# Nanobody mutations at the CsgH interface

The target was CsgH, a curli-like amyloid fiber formation chaperone from an unclassified Rhizobium.

Target sequence: MNSRTLFGTTDDTRIKACGIAVLGTDWAEFSPFIQAADDFNGSFEIGVVKTSRSGTSQTRQTNRIHVGVFAGTQIRLDRPASVALQMKVMDETGKVVCHLAQSIELDAASNL

Starting nanobody, numbered sequentially along the chain: EVQLVESGGGLVQAGGSLRLSCVASGINVSDMMAAWYRQPPGNERDWVATIIGDKTFYADSVKGRFTVSRDNAKNTLYLQMNSLEPEDTATYYCWDRLRNIWGQGTLVTVSS

All structures and binding outcomes described here were computed by a predictive model, not measured.

## CDR2 and its neighbors along the target's strands

Step 1 introduced G53E and K55R into the starting nanobody, and the variant ranked higher. Both positions lay in CDR2. Gly53 had only grazed the target's Thr5, whereas Glu53 lay against it and hydrogen-bonded to both its side chain and its backbone. Arg55 rested on the target's Phe7, as the lysine had, while the binder's Met33 lost contact with Ala21. Giving position 53 a side chain that could reach Thr5 plausibly helped, though the mutations were not tested separately. This variant became the working design.

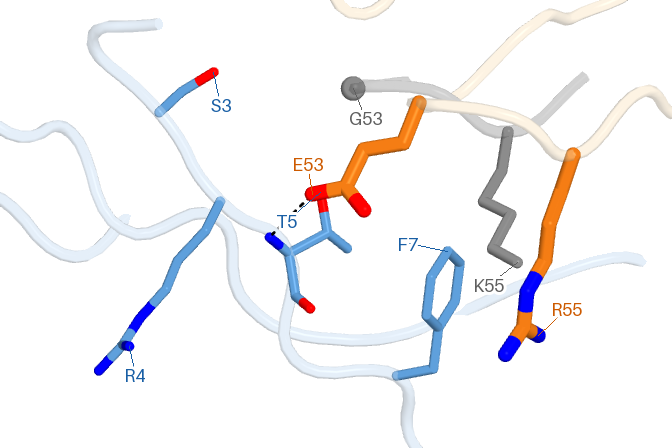
G53E and K55R near the target's Thr5 and Phe7, with old side chains in gray, new ones in orange and target residues in blue. Dashes in these pictures mark polar contacts in a single prediction; the text goes by what most predictions agree on, which may be fewer bonds.

Step 2 paired M33I in CDR1 with R97E in CDR3, for a large predicted loss. The model could not place this variant reliably. In the working design, Met33 lay against the target's Phe33, and Arg97 hydrogen-bonded to Gln35 and the backbone of Ile34. Glutamate could not donate those bonds, and branched isoleucine may have fitted less readily than flexible methionine.

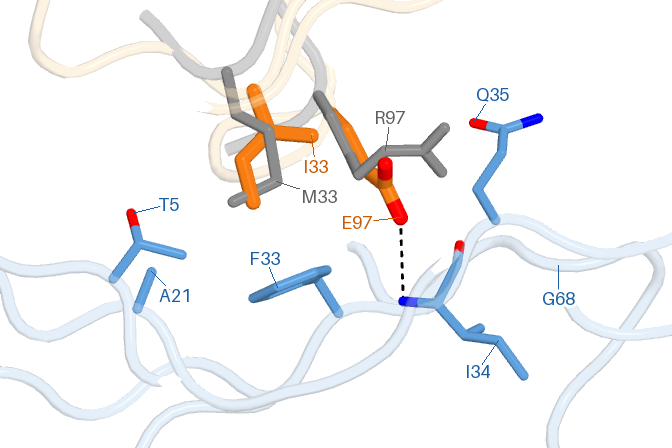
M33I and R97E with the target's Phe33, Ile34 and Gln35.

With S30D and I52M, step 3 underperformed badly in silico. In CDR1, Ser30 had brushed the target's Ser3, and Asp30 found no stable partner. Ile52 in CDR2 had spanned the target's Thr5, Phe7 and Phe33. Methionine kept the aromatic contacts but exchanged Thr5 for Ala17, and the binder's Thr50 no longer sat snugly against Gln35. Shape may therefore have mattered at position 52, beyond hydrophobicity alone.

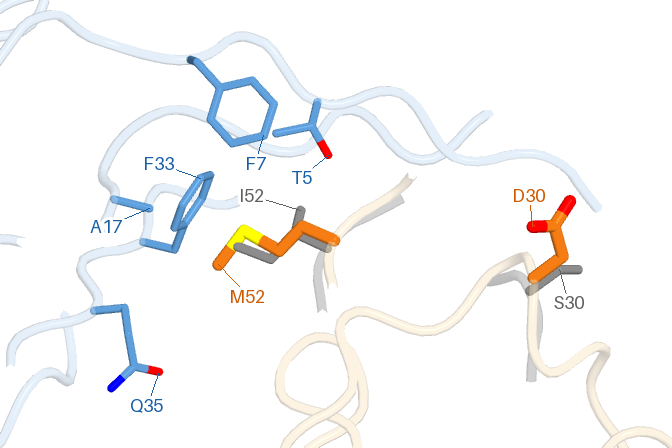
S30D and I52M, with the target's Thr5, Phe7, Ala17 and Phe33.

Step 4 made T50S and R55L in CDR2, leaving the nanobody far less likely to bind, by the model. No trustworthy pose emerged. The binder's Thr50 had both touched and hydrogen-bonded to the target's Gln35, and serine retained the hydroxyl without the methyl group. Leucine lacked the reach and charge of the arginine beside the target's Phe7. Either difference could have been costly.

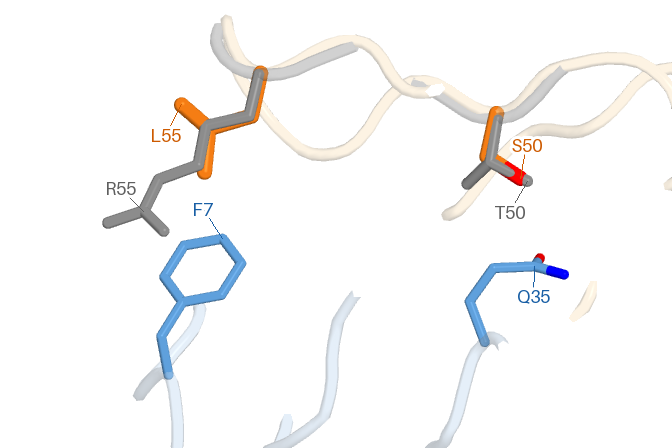
T50S and R55L laid onto the working design's pose, beside the target's Gln35 and Phe7.

S30Y and I52V followed in step 5, and the result ranked much lower. Tyr30 reached the target's Met1, but Val52, a carbon shorter than isoleucine, touched only Thr5 and Phe7 and let go of Phe33. A new contact at the probably mobile end of the target chain may have been poor compensation for one on a strand.

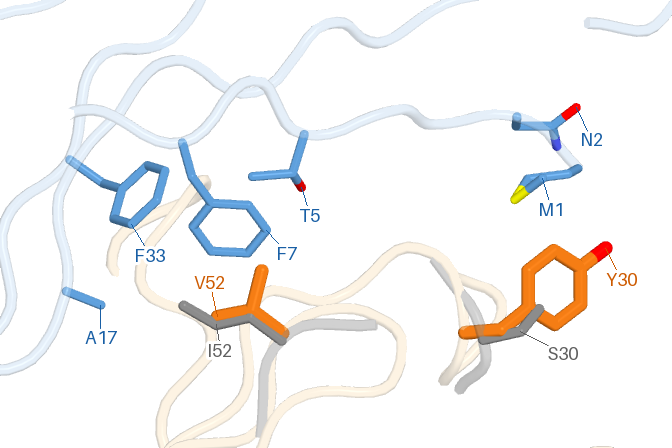
S30Y and I52V near the target's Met1, Thr5, Phe7 and Phe33.

Step 6 combined T50N with R55K and produced a steep predicted loss. Asn50 preserved threonine's contact and hydrogen bond with the target's Gln35, and Lys55 stayed on Phe7, which the binder's Glu53 now also touched. Elsewhere, the binder's Arg97 lost its bond to the backbone of Ile34. These modest differences did not readily explain so large a drop.

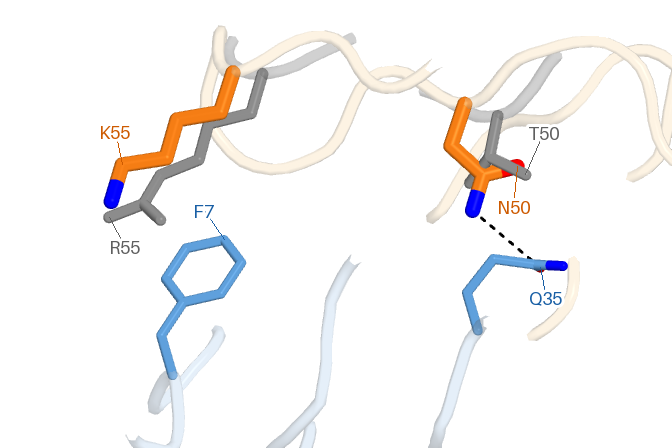
T50N and R55K next to the target's Gln35 and Phe7.

## CDR1 and the margins of the site

In step 7, D31H and R55V together ranked far below the working design. The variant had no dependable pose. Asp31 in CDR1 had nestled against the target's Asn2, hydrogen-bonding to its side chain and backbone, and histidine changed both the size and the charge there. Valine was probably too short to stand in for arginine against the target's Phe7.

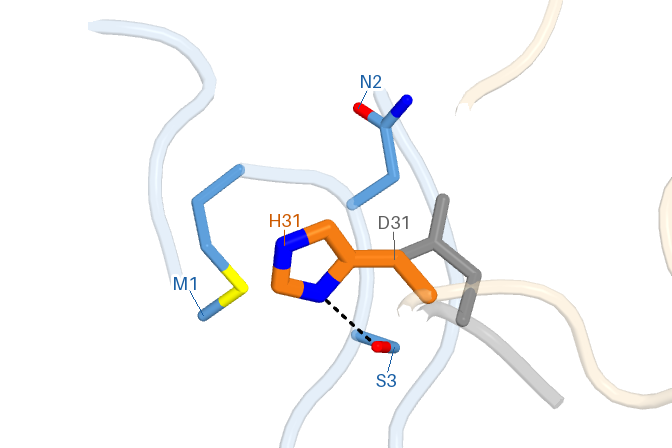
D31H beside the target's Met1, Asn2 and Ser3.

Step 8 tested M33Q with E53T, a pair that strongly underperformed in silico. The binding arrangement was too uncertain to read new contacts from. Glutamine put a polar amide where Met33 had offered a nonpolar surface to the target's Phe33, and threonine may have lacked glutamate's reach toward Thr5.

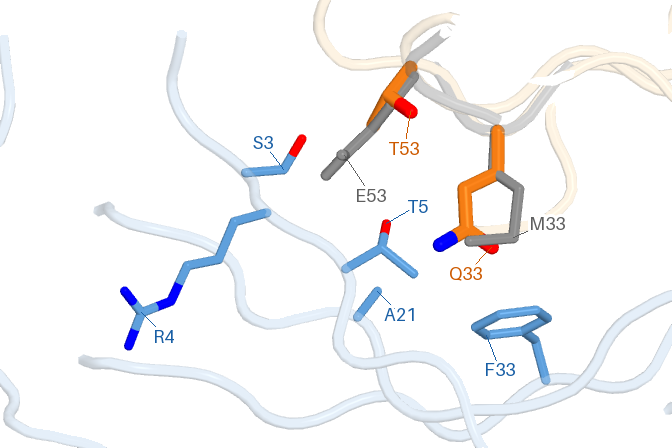
M33Q and E53T laid onto the working design's pose, near the target's Phe33 and Thr5.

The mutations in step 9 were E53Y and L98W, and the predicted loss was large. The model again failed to settle on a pose. Glu53 had bonded to the target's Thr5, and Leu98 in CDR3 had rested on Ala21. Bulky aromatic rings may have crowded either spot, although the pairing left open which one.

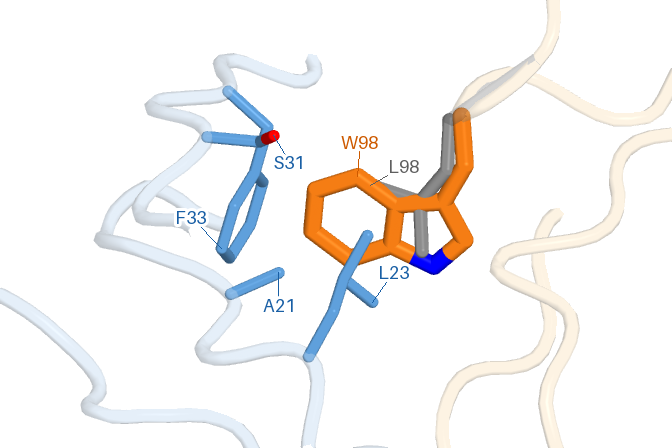
L98W laid onto the working design's pose, among the target's Ala21, Leu23, Ser31 and Phe33.

## CDR3, Gln35 and the loop at Gly68

Step 10 brought in F57L and R97N, and this variant outperformed the working design in silico. In CDR2, Phe57 had touched the target's Lys16 and Ala17, whereas Leu57 touched Lys16 and Gln35. In CDR3, Asn97 gave up arginine's hydrogen bonds to Ile34 and Gln35 and bonded instead to the backbone of the target's Gly68, in a loop.

Other binder residues responded. Met33 came against the target's Gln35, framework Tyr37 hydrogen-bonded to it, and Trp95 met Val69, while Asp60 lost its salt bridge to Lys16. The smaller side chains may have let the nanobody settle around Gln35 and against the loop, though neither mutation could be credited alone. Both were carried forward into the new working design.

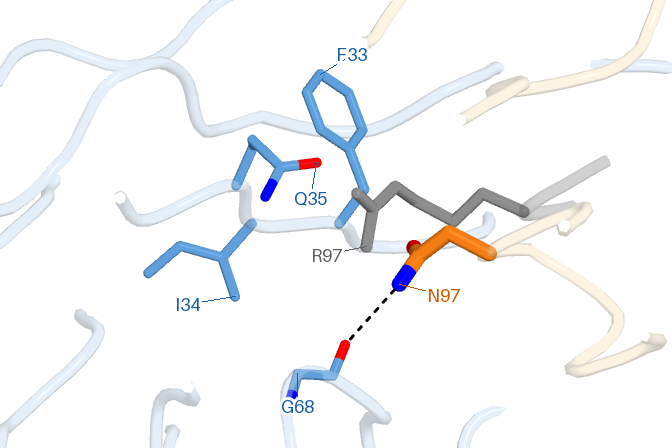
R97N with the target's Phe33, Ile34, Gln35 and Gly68.

L57V and N100P, in step 11, made binding much less likely by the model. No reliable complex was obtained. Valine may have been too short to span the target's Lys16 and Gln35 as Leu57 had. Asn100 had lain against the target's Val69, and proline, with its constrained backbone, could have reshaped CDR3.

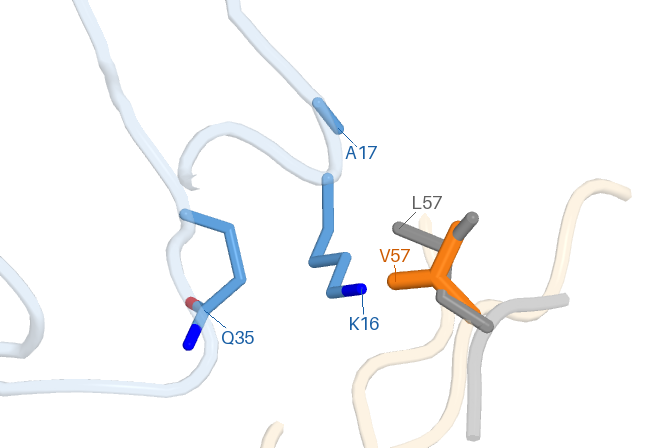
L57V near the target's Lys16, Ala17 and Gln35.

Step 12 tried D31E and N100F, which ranked considerably lower. Asp31 had by then come to rest on the target's Leu23, whereas Glu31 only skimmed Arg4. Phe100 still touched Val69, but the nanobody shifted. The binder's Met33 left Gln35, Trp95 left Val69, and Asn97 lost its bond to Gly68. Glu53 regained a hydrogen bond to Thr5 that the working design no longer made. The larger side chains may have displaced the binder from the loop.

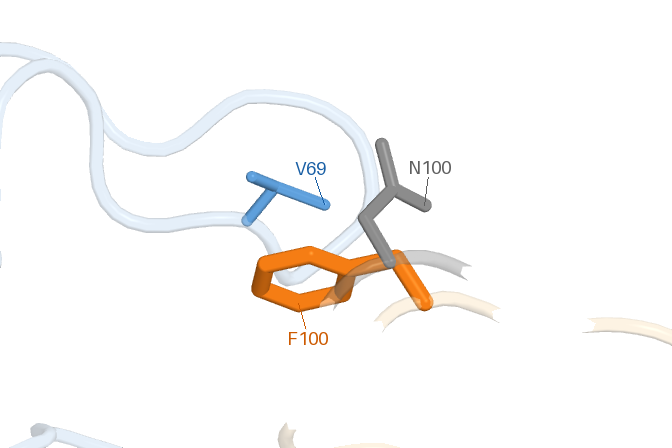
N100F beside the target's Val69.

Step 13 joined the reversion L57F to N97Y and gave a heavy predicted loss. Phe57 returned to the target's Lys16 and Ala17, and Tyr97 lay on Phe33 instead of bonding to Gly68. The pose moved, pulling the binder's Met33 and Thr50 out of close contact with Gln35, and Trp47 away from Ala37. Hydrogen bonds formed from Glu53 to Thr5 and from Trp47 to the target's Asp38, but the binder's Asp46 also came near that like-charged aspartate. Looser contact around Gln35 and charge repulsion may both have contributed.

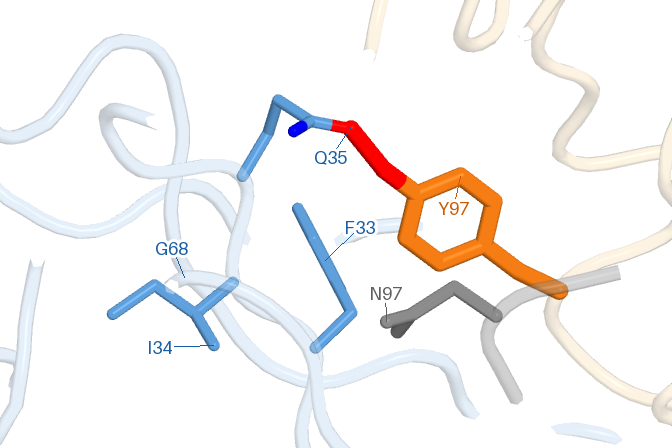
N97Y with the target's Phe33, Ile34, Gln35 and Gly68.

In step 14, E53S accompanied the reversion N97R, and the design ranked lower. Ser53 scarcely reached the target's Thr5, which glutamate had lain against. Arg97 recovered its bonds to Ile34 and Gln35 in place of the one to Gly68. Meanwhile, the binder's Met33 and Tyr37 lost their contacts with Gln35, and Asn100 left Val69. This suggested that arginine competed with other residues for Gln35, although the serine could also have accounted for the decline.

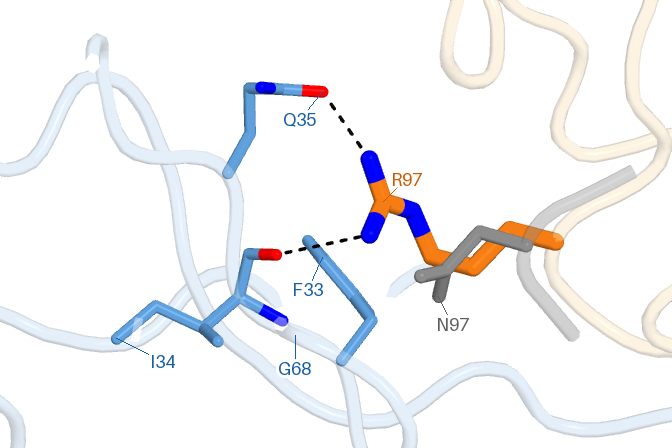
N97R near the target's Ile34, Gln35 and Gly68.

Step 15, with L57W and N97Q, fell far short of the working design in silico. The model offered no credible placement. Tryptophan was much larger than the leucine that had fitted against the target's Lys16 and Gln35. Glutamine kept asparagine's amide but carried it one carbon farther out, perhaps misaligning it with the backbone of Gly68.

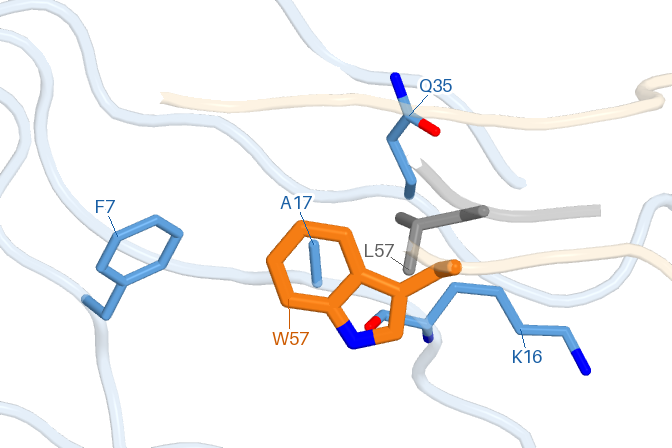
L57W among the target's Phe7, Lys16, Ala17 and Gln35.

R55K and L98M made up step 16, and the variant was far less likely to bind, by the model. Its pose was uncertain. Arg55 had rested on the target's Phe7, and Leu98 on Ala21 and Phe33. Lysine lacked arginine's flat guanidinium group and methionine lacked leucine's branch, but lysine had also reached Phe7 in the starting design, so the cause remained unclear.

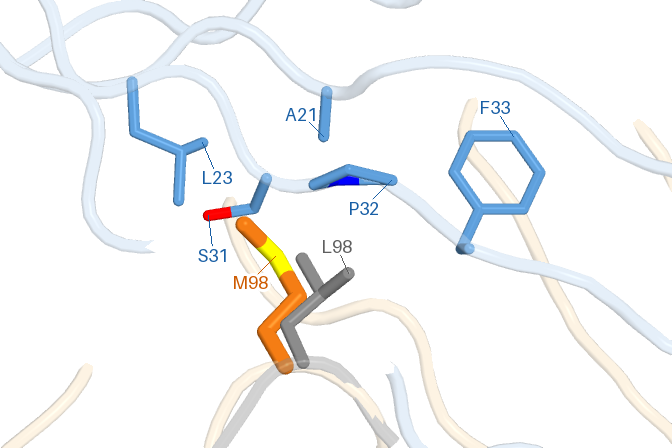
L98M laid onto the working design's pose, near the target's Ala21, Leu23 and Phe33.

## The whole interface

The best design was the one from step 10, carrying G53E, K55R, F57L and R97N. It ranked far higher than the starting nanobody, and its interface was predicted with confidence.

Final sequence: EVQLVESGGGLVQAGGSLRLSCVASGINVSDMMAAWYRQPPGNERDWVATIIEDRTLYADSVKGRFTVSRDNAKNTLYLQMNSLEPEDTATYYCWDNLRNIWGQGTLVTVSS

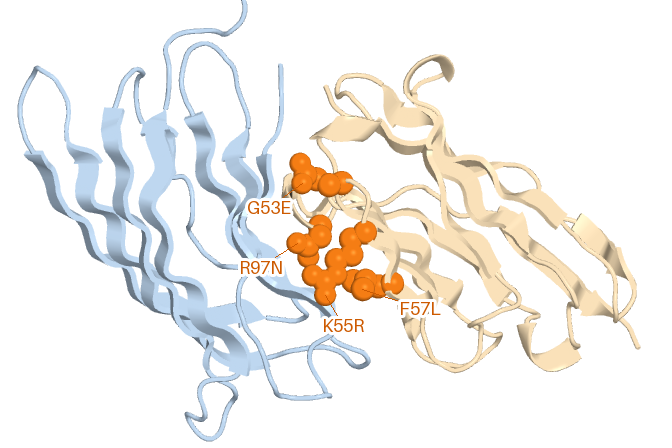
The final complex, with the target in pale blue, the binder in pale orange and side chains that differ from the start as orange spheres.

## What CsgH asked of a binder

The predictions favored surrounding the target's Gln35. The binder's Tyr37, Trp47 and Thr50 supplied hydrogen bonds, Met33 and Leu57 added nonpolar contact, and Trp47 and Leu57 also met Lys16. Next to this center, the model preferred aliphatic side chains on the target's Phe33, namely Met33, Ile52 and Leu98, with Ile52 extending to Thr5 and Phe7.

At one edge, the favored residues were long: Glu53 against the target's Thr5 and Arg55 against Phe7. At the loop, the predictions favored a short amide, Asn97, bonded to the backbone of Gly68, with Trp95 and Asn100 against Val69. Neither the salt bridge to Lys16 nor the hydrogen bonds to Thr5 persisted in the best design, so they appeared dispensable.

The predictions disfavored variants with aromatic bulk at binder positions 53, 97, 98 or 100, tryptophan or valine at 57, or replacements at 31, 33, 50, 52 or Arg55, even conservative ones. Because mutations always came in pairs, these were warnings about combinations rather than verdicts on single residues. Overall, the model favored keeping the contacts around Gln35 and the loop intact over adding new ones at the margins.